# Tuning a nanobody against a LytR C-terminal domain-containing protein

Our target was a LytR C-terminal domain-containing protein: MSYNLYSKLLPFNSGNKEIISTNSPTTKIQVEVLNGCGVSGIANRLTDFLREKSFDVVNMGNYRSFEIDNSIVIDRSGKLIYAQVIADSIGLNRSNIIQQINKEYLLDVTIILGNDYSQLVPLKKRS

Our starting nanobody, numbered sequentially rather than by an antibody scheme, was: QVQLQESGGGLVQAGGSLRLSCKASGITSSIGIMTWYRQAPGKERELVALILRDGIAATVDSVKGRFTISRDNVQNTVYLEMNNLKPEDTAVYYCNAKDPRRKTDYWGQGTQVTVSS

A model of the two together, with the target as the first chain:
């Protein structure tokens, strides 16, 4: 009866489980949308677009300044491909992605909308 | 309820190619983002590739140029085309589907890929 061969292999993996749960609760792609240009409602419009694409927008608000010229996508979790597909989806060049990793934020991506917001695909003007 | 079934794994020589499939069945209309992960023995499960419903996709740098993710929304299937395989690609590959209306993701059972030198 070979009752513990698999259990000895499991402890080796268990020591590293804190990065990805071994019992597999969800890994939602969690996004924050910040208004860096002062245009009323612009963060709400981007949030609606992202939710339609299955991103989990968990916070929406104002950046500490309304003087951001160029919109920025910030990788917070080190999962760069999340920031890449978001940038592509909104029509922002991937060169506008920066990495400021802080896993204590419990966020994957922060978006700061700048004064160039009307060039982004979901936010183009209709008048 | 959604069920995911991976297929297409196996044993292949280094430099070879494999195509993984992940078929989603059940109530799939709300599935938006689909992802491939892999887990090698003694290592943490890691992200490999991601694809949105509209086909926008990305792959991690370690497999860029060798792996391509694609999806067929009519057949509810996601593919991972793996070329120029290396021994370090040896892992169990898992399909993941995100439903924005649920707290938990859907996971497949995994398919083994073994690349011999």
């Amino acid at each position: 009866m070979s009752y513990n061969l698999y259990s000895k292999l499991l402890p080796f993996n268990s020591g590293n489980k804190e990065i990805i749960s071994t019992n597999s609760p969800t890994t939602k792609i969690q996004v924050e949308v910040l208004n860096g240009c002062g245009v009323s409602g612009i963060a709400n419009r981007l949030t609606d677009f992202l939710r339609e694409k299955s991103f989990d927008v968990v916070n929406m608000g104002n950046y500490r300044s309304f003087e951001i010229d160029n919109s920025i996508v910030i990788d917070r979790s080190g999962k760069l491909i999340y920031a890449q597909v978001i940038a592509d989806s909104i029509g922002l060049n991937r060169s506008n992605i920066i990495q400021q990793i802080n896993k204590e934020y419990l966020l994957d991506v922060t978006i700061i909308l700048g004064n160039d917001y009307s060039q982004l695909v979901p936010l183009k003007k209709r008048s | 309820q959604v069920q995911l079934q991976e297929s297409g794994g196996g044993l292949v020589q280094a430099g070879g190619s494999l195509r993984l499939s992940c078929k989603a069945s059940g109530i799939t209309s709300s599935i938006g983002i689909m992802t491939w992960y892999r887990q090698a023995p003694g290592k943490e499960r890691e992200l490999v590739a991601l694809i949105l419903r509209d086909g926008i996709a990305a792959t991690v740098d370690s497999v860029k140029g060798r792996f391509t993710i694609s999806r067929d929304n009519v057949q509810n299937t996601v593919y991972l085309e793996m070329n120029n395989l290396k021994p370090e690609d040896t892992a169990v590959y898992y399909c993941n589907a995100k439903d924005p209306r649920r707290k938990t993701d859907y996971w497949g059972q995994g398919t083994q890929v073994t690349v011999s030198s």

Every structure and binding effect I describe was computed from a model's assessment of the interface, not measured.

## 1. A57F + D105Y

When introduced into the starting nanobody, our first baseline, A57F + D105Y greatly impaired predicted binding. Ala57 in CDR2 had only grazed the target's Val85 and Arg94, while Asp105 in CDR3 had hydrogen-bonded to target Thr27 and formed a salt bridge with Lys28. The mutant could not be placed reliably, so I can only suspect that losing the charge mattered.

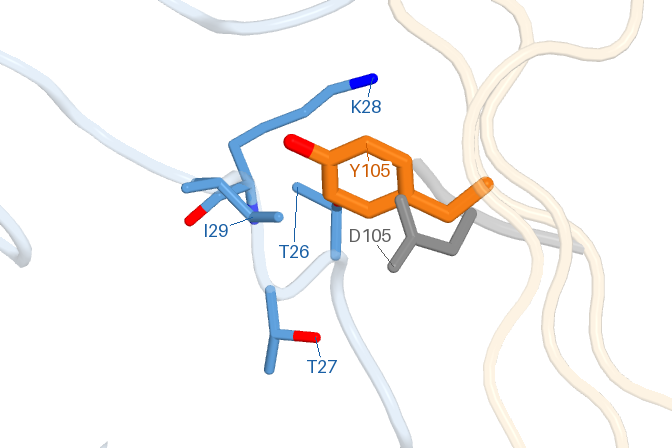
D105Y laid onto the baseline pose near target Thr27 and Lys28, with the old side chain gray, the new one orange and target residues blue. Dashes in these pictures mark polar contacts in a single prediction; the discussion ignores those that don't recur across predictions.

## 2. L50P + P100S

L50P + P100S likely disfavored complex formation, by a wide computed margin. Leu50 in CDR2 had rested on a hydrophobic helical patch of the target, Ile81, Tyr82 and Val85, and Pro100 in CDR3 against target Ser54. No dependable pose emerged. Proline at 50 may have cost packing and distorted the strand, though both mutations remained suspects.

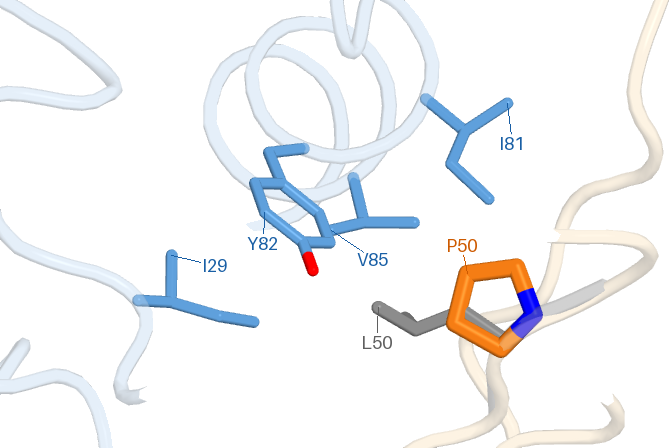
L50P superimposed on the baseline pose, with target Ile29, Ile81, Tyr82 and Val85.

## 3. D99N + D105Y

If I had to sum up the prediction for D99N + D105Y, it'd be much worse. The binder's Asp99 had made a backbone hydrogen bond to target Lys28, the same lysine that paired with Asp105. Removing two negative charges from CDR3 plausibly reduced its attraction to that lysine, but the modelled complex was too uncertain to confirm this.

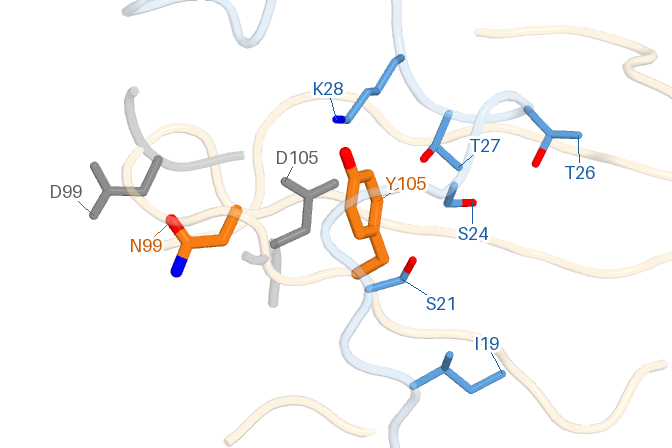
D99N + D105Y, with target residues including Thr26, Thr27 and Lys28.

## 4. D54S + T104W

Predicted affinity following D54S + T104W turned out far lower. Asp54 in CDR2 had formed a salt bridge with target Lys53, whereas Thr104 in CDR3 had no consistent partner. The mutant found no clear binding position. Serine cannot supply the ion pair, although a bulky tryptophan might also have disturbed CDR3.

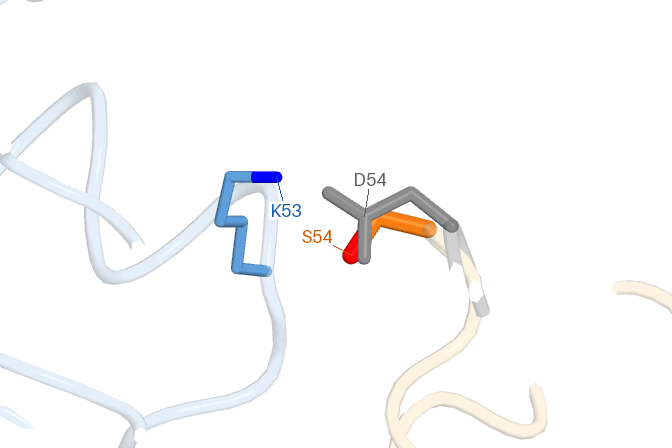
D54S placed on the baseline pose beside target Lys53.

## 5. A57L + D105S

With A57L + D105S in place, modelled engagement of the target was far worse than the baseline's. Again the binder's lightly contacting Ala57 grew, and Asp105 lost the carboxylate that had met target Thr27 and Lys28. There was no trustworthy pose to inspect, and I could not separate crowding at 57 from lost charge at 105.

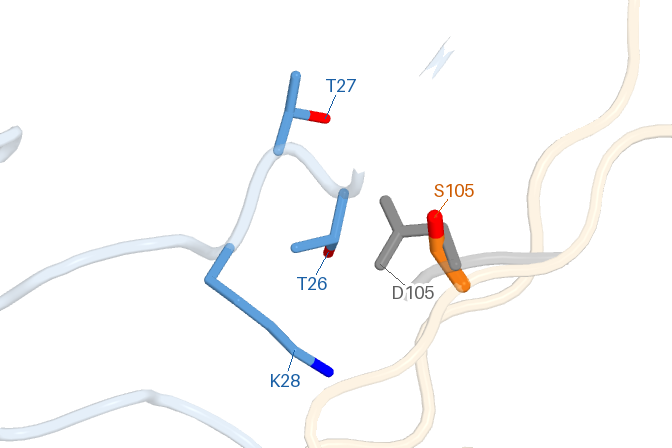
D105S overlaid on the baseline pose, with target Thr26, Thr27 and Lys28.

## 6. I56M + P100F

The binder was changed by I56M + P100F, and what followed was a large predicted impairment. Ile56 in CDR2 had lain against target Val85, Asp88 and Ser89, and the binder's Pro100 against target Ser54. The new contacts could not be resolved. Perhaps flexible methionine fitted the helix less well than branched isoleucine, or phenylalanine sat poorly in this version of CDR3.

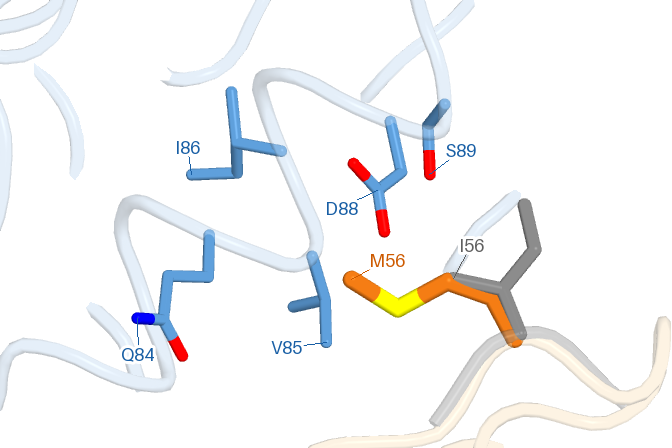
I56M on the baseline pose, near target Val85, Asp88 and Ser89.

## 7. A58F + D99Q

When introduced into this binder, A58F + D99Q severely impaired computed binding. Ala58 in CDR2 had touched target Ile81, and the binder's Asp99 had made its backbone hydrogen bond to target Lys28. With no convincing complex, my guess was that phenylalanine overfilled a methyl-sized space, with the lost CDR3 charge possibly contributing.

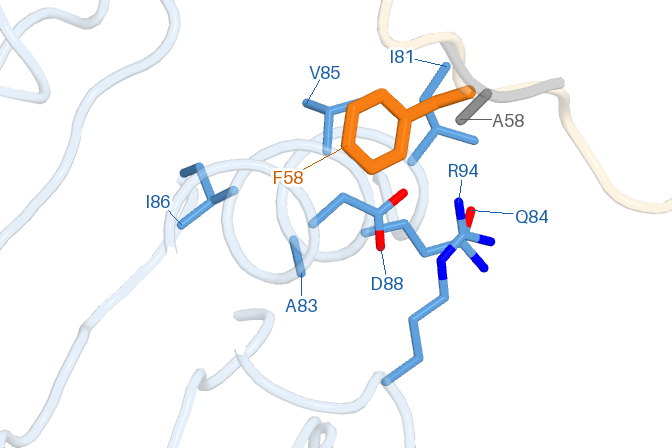
A58F laid onto the baseline pose, near target Ile81, Gln84, Val85 and Arg94.

## 8. K98H + D105E

K98H + D105E likely favored complex formation, according to the prediction, and became the baseline. In CDR3, Lys98 gave up hydrogen bonds to target Thr27 and packing against Thr27 and Ile29; His98 leaned on target Lys28 instead. Glu105 traded aspartate's contacts, including the salt bridge, for packing and a hydrogen bond with target Thr26.

The pose moved. The binder's Ile33 reached target Thr27, and framework Tyr37 met target Pro25 and hydrogen-bonded to the Thr26 backbone. Meanwhile, the binder's Leu47 and Arg102 let go of target Lys79 and Lys28, respectively. I inferred a better fit along this target loop, without crediting either mutation alone.

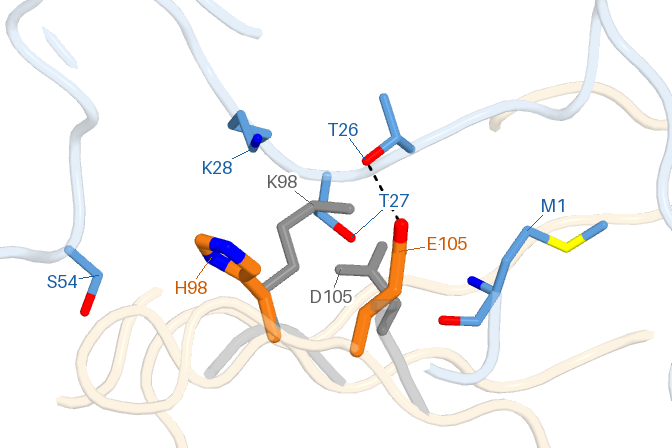
K98H + D105E near target Thr26, Thr27 and Lys28, with the old binder laid onto the new pose.

## 9. H98L + P100Y

In a word, the prediction for H98L + P100Y was better, and both mutations were carried forward. Leu98 packed against target Thr27 rather than Lys28. Tyr100 kept proline's contact with target Ser54 and extended to Glu52, and both new residues made backbone hydrogen bonds with Ser54.

As the pose shifted again, the binder's Gly32 also gained a backbone hydrogen bond to target Ser54. Its Tyr37 moved from target Pro25 and Thr26 to Thr27, which gained a hydrogen bond from Glu105 but lost contact with Ile33. The pair seemed to seat the nanobody better against both target loops.

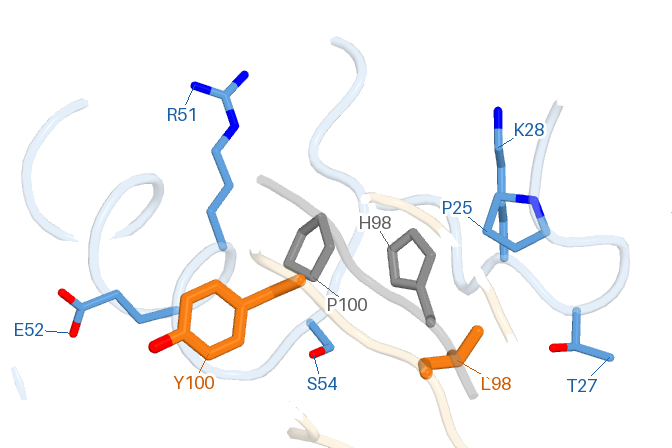
H98L + P100Y, with target residues including Thr27, Lys28, Glu52 and Ser54.

## 10. G32N + L50I

Computed affinity following G32N + L50I turned out higher, making this mutant the baseline. In CDR1, Asn32 exchanged glycine's backbone hydrogen bond to target Ser54 for packing against Lys53. The binder's Leu50 had by then been packing against only target Ile81 and Val85; Ile50 recovered Tyr82, and neighboring Leu52 gained target Val85. Isoleucine's branching may have suited that hydrophobic patch, though Asn32 could share the credit.

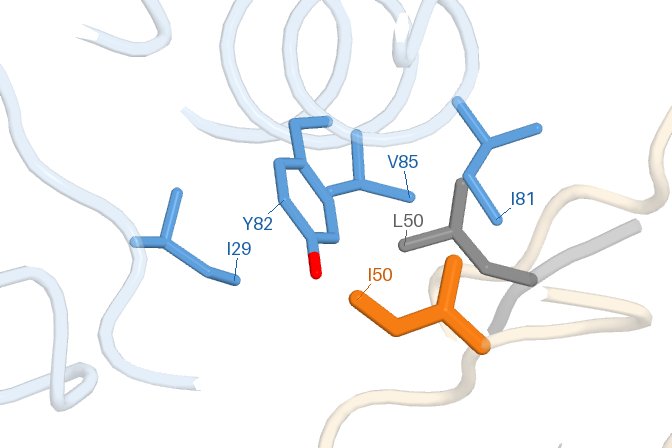
L50I among target Ile29, Ile81, Tyr82 and Val85.

## 11. D54E + K103P

With D54E + K103P in place, the target was predicted to be engaged less well than by the baseline. Glu54 preserved the salt bridge to target Lys53. In CDR3, Pro103 brushed target Pro25 where lysine had made no lasting contact, and Leu98 regained packing on target Thr27. These contacts did not explain the decline.

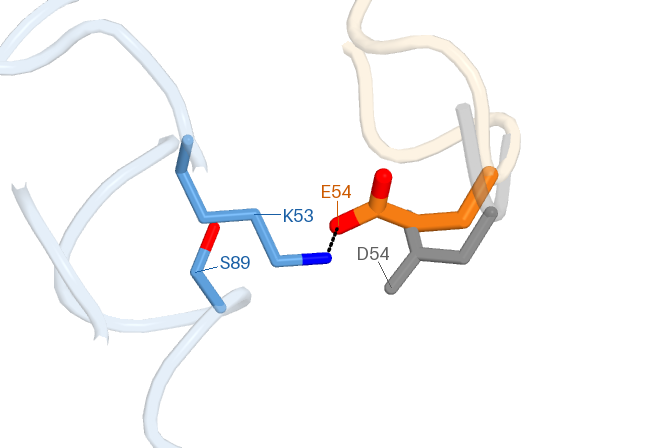
D54E beside target Lys53 and Ser89.

## 12. D54N + T59D

The binder was changed by D54N + T59D, and predicted binding fell sharply. Asn54 merely skimmed target Lys53, losing the salt bridge, while Asp59 in CDR2 grazed target Ile81 and Gln84 as threonine had. Because asparagine keeps aspartate's shape without its charge, I suspected the missing ion pair, although a new charge near hydrophobic Ile81 could also have hurt.

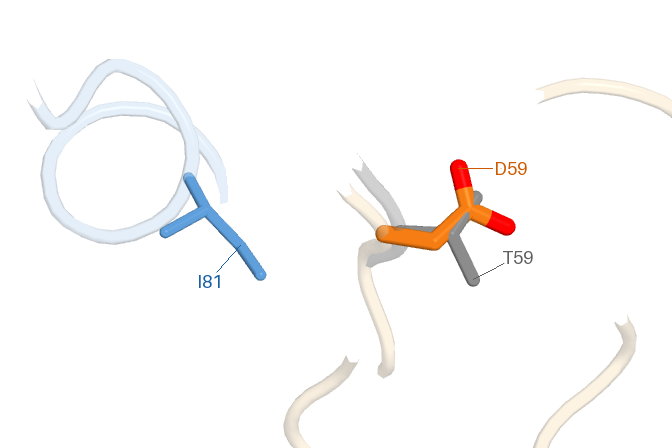
T59D next to target Ile81.

## 13. N32E + D54Y

When introduced into the baseline, N32E + D54Y strongly impaired modelled binding. The binder's Asn32 and Asp54 had both contacted target Lys53, through packing and a salt bridge respectively. No reliable arrangement remained. Apparently an acid at 32 could not stand in for the one at 54, at least with a bulky tyrosine there.

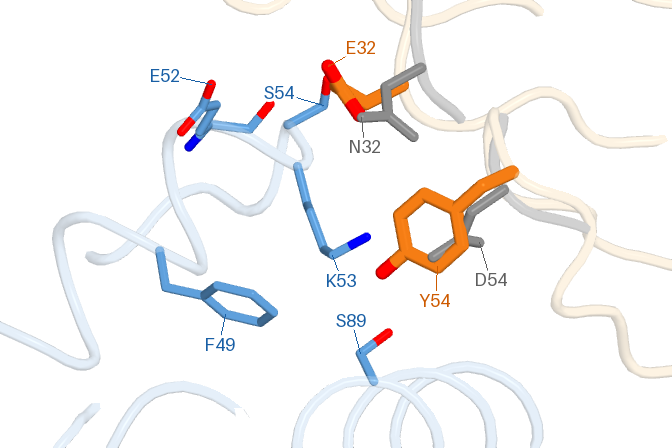
N32E + D54Y on the baseline pose, near target Glu52, Lys53 and Ser54.

## 14. L52T + Y100S

L52T + Y100S likely disfavored complex formation, with a large predicted loss. Leu52 had packed against target Phe55 and Val85; the smaller threonine scarcely reached Val85. Ser100 replaced tyrosine's packing on target Ser54 with a hydrogen bond.

The binder shifted, moving its Asn32 from target Lys53 to Ser54. Its Leu47 lost a regained contact with target Lys79, and its Ala57 a backbone hydrogen bond to target Arg94. New polar contacts seemingly did not repay the lost packing.

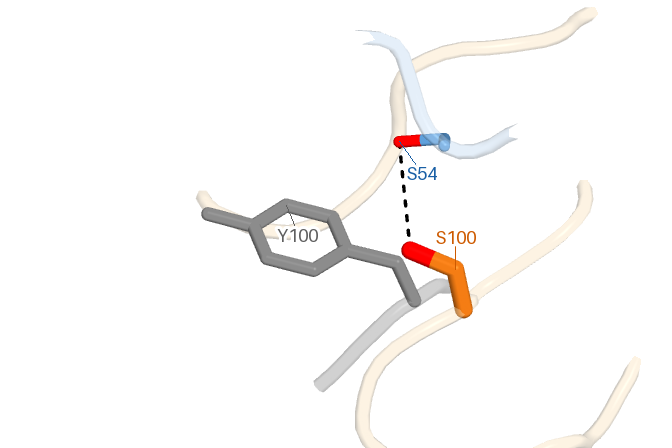
Y100S beside target Ser54, with the old binder superimposed on the new pose.

## 15. I56R + K103L

My summary of the prediction for I56R + K103L would be far worse. The binder's Ile56 had covered target Val85, Asp88 and Ser89, while Lys103 had lacked a steady partner. Arginine might in principle have paired with Asp88, but no credible pose appeared. I took this as a hint that the site preferred compact, nonpolar packing.

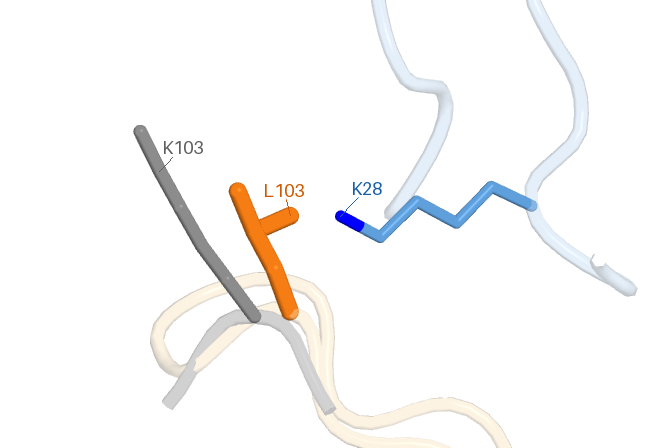
K103L overlaid on the baseline pose near target Lys28.

## 16. N32Y + L98S

Expected affinity following N32Y + L98S turned out lower. Tyr32 kept the packing on target Lys53 and added a hydrogen bond to it. Leu98 had only lightly touched target Thr27 and Ser54 in this baseline, and Ser98 grazed Thr27 alone. The pose shifted and the binder's Leu52 lost target Val85, which may have outweighed the added bond.

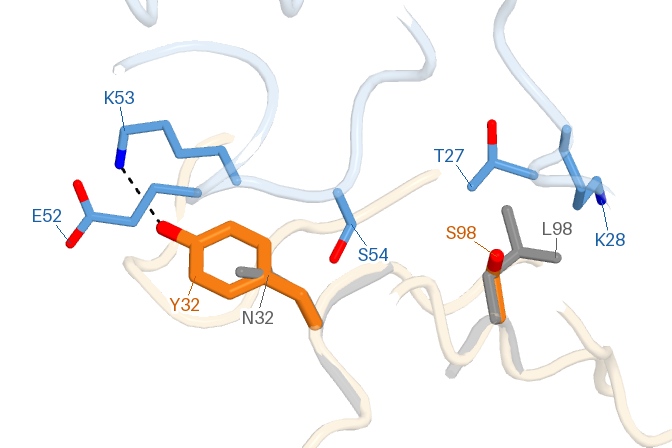
N32Y + L98S near target Thr27, Lys53 and Ser54, with the old binder placed on the new pose.

## 17. I50K + L52F

With I50K + L52F in place, computed engagement was much poorer than the baseline's. Together, the binder's Ile50 and Leu52 had covered target Phe55, Ile81, Tyr82 and Val85. The mutant had no well-defined position. Burying lysine in that hydrophobic patch would probably be costly, and phenylalanine may have crowded it.

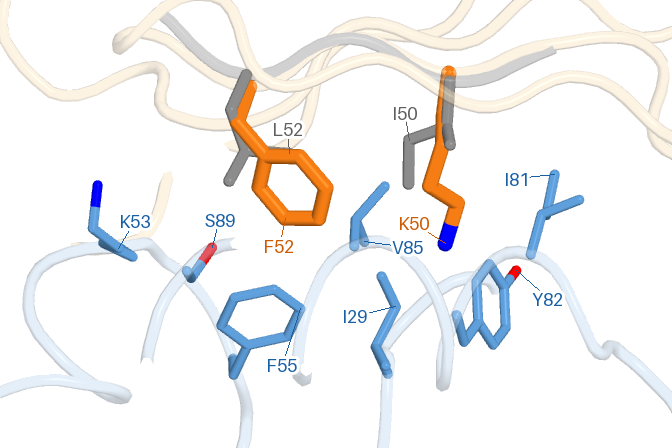
I50K + L52F on the baseline pose, near target Phe55, Ile81, Tyr82 and Val85.

## 18. I33N + I56Q

The binder was changed by I33N + I56Q, and a severe predicted impairment followed. Ile33 in CDR1 had nestled against target Ile29, Ser54 and Phe55, and Ile56 against target Val85, Asp88 and Ser89. The resulting complex was too uncertain to read, but two polar amides presumably made poor substitutes for hydrophobic side chains.

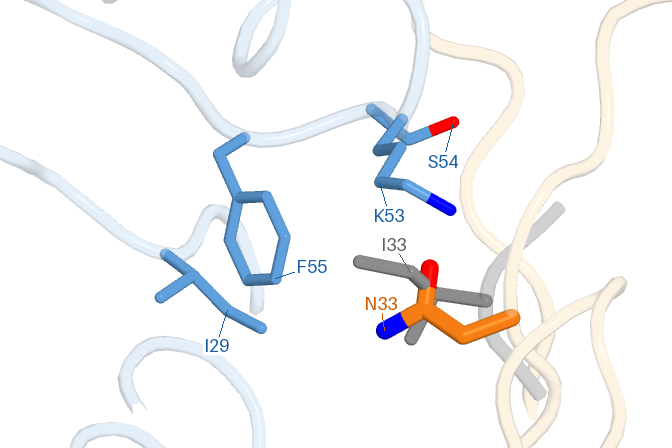
I33N laid onto the baseline pose, with target Ile29, Lys53, Ser54 and Phe55.

## What this target wants from a binder

The best design was mutant 10, carrying G32N + L50I + K98L + P100Y + D105E relative to the start: QVQLQESGGGLVQAGGSLRLSCKASGITSSINIMTWYRQAPGKERELVAIILRDGIAATVDSVKGRFTISRDNVQNTVYLEMNNLKPEDTAVYYCNALDYRRKTEYWGQGTQVTVSS

Its interface was confidently modelled, and its predicted binding was far better than the starting nanobody's.

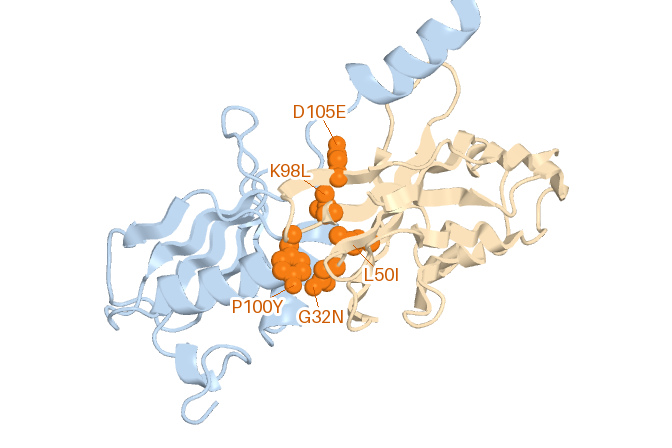
The final complex, with the target pale blue, the binder pale orange and side chains that differ from the start as orange spheres.

Because mutations came in pairs, my advice on single positions is inference. The predictions favored branched, nonpolar binder residues, Ile33, Ile50, Leu52 and Ile56, over the target surface around Ile29, Phe55, Ile81, Tyr82 and Val85. The binder's Leu47, Ala58 and Val60 added packing around target Ile81.

At target Lys53, they favored the short acid Asp54, with Asn32 alongside. In CDR3, they favored Leu98 together with Tyr100, whose ring lay against target Ser54. They also favored an acid at 105, even without a salt bridge: Glu105 hydrogen-bonded to target Thr27, which the binder's Tyr37, Asn96 and Trp107 surrounded.

The predictions disfavored mutants that put polar or charged residues into the hydrophobic cluster, placed proline at 50, enlarged Ala57 or Ala58, or removed the negative charge at binder position 54, 99 or 105.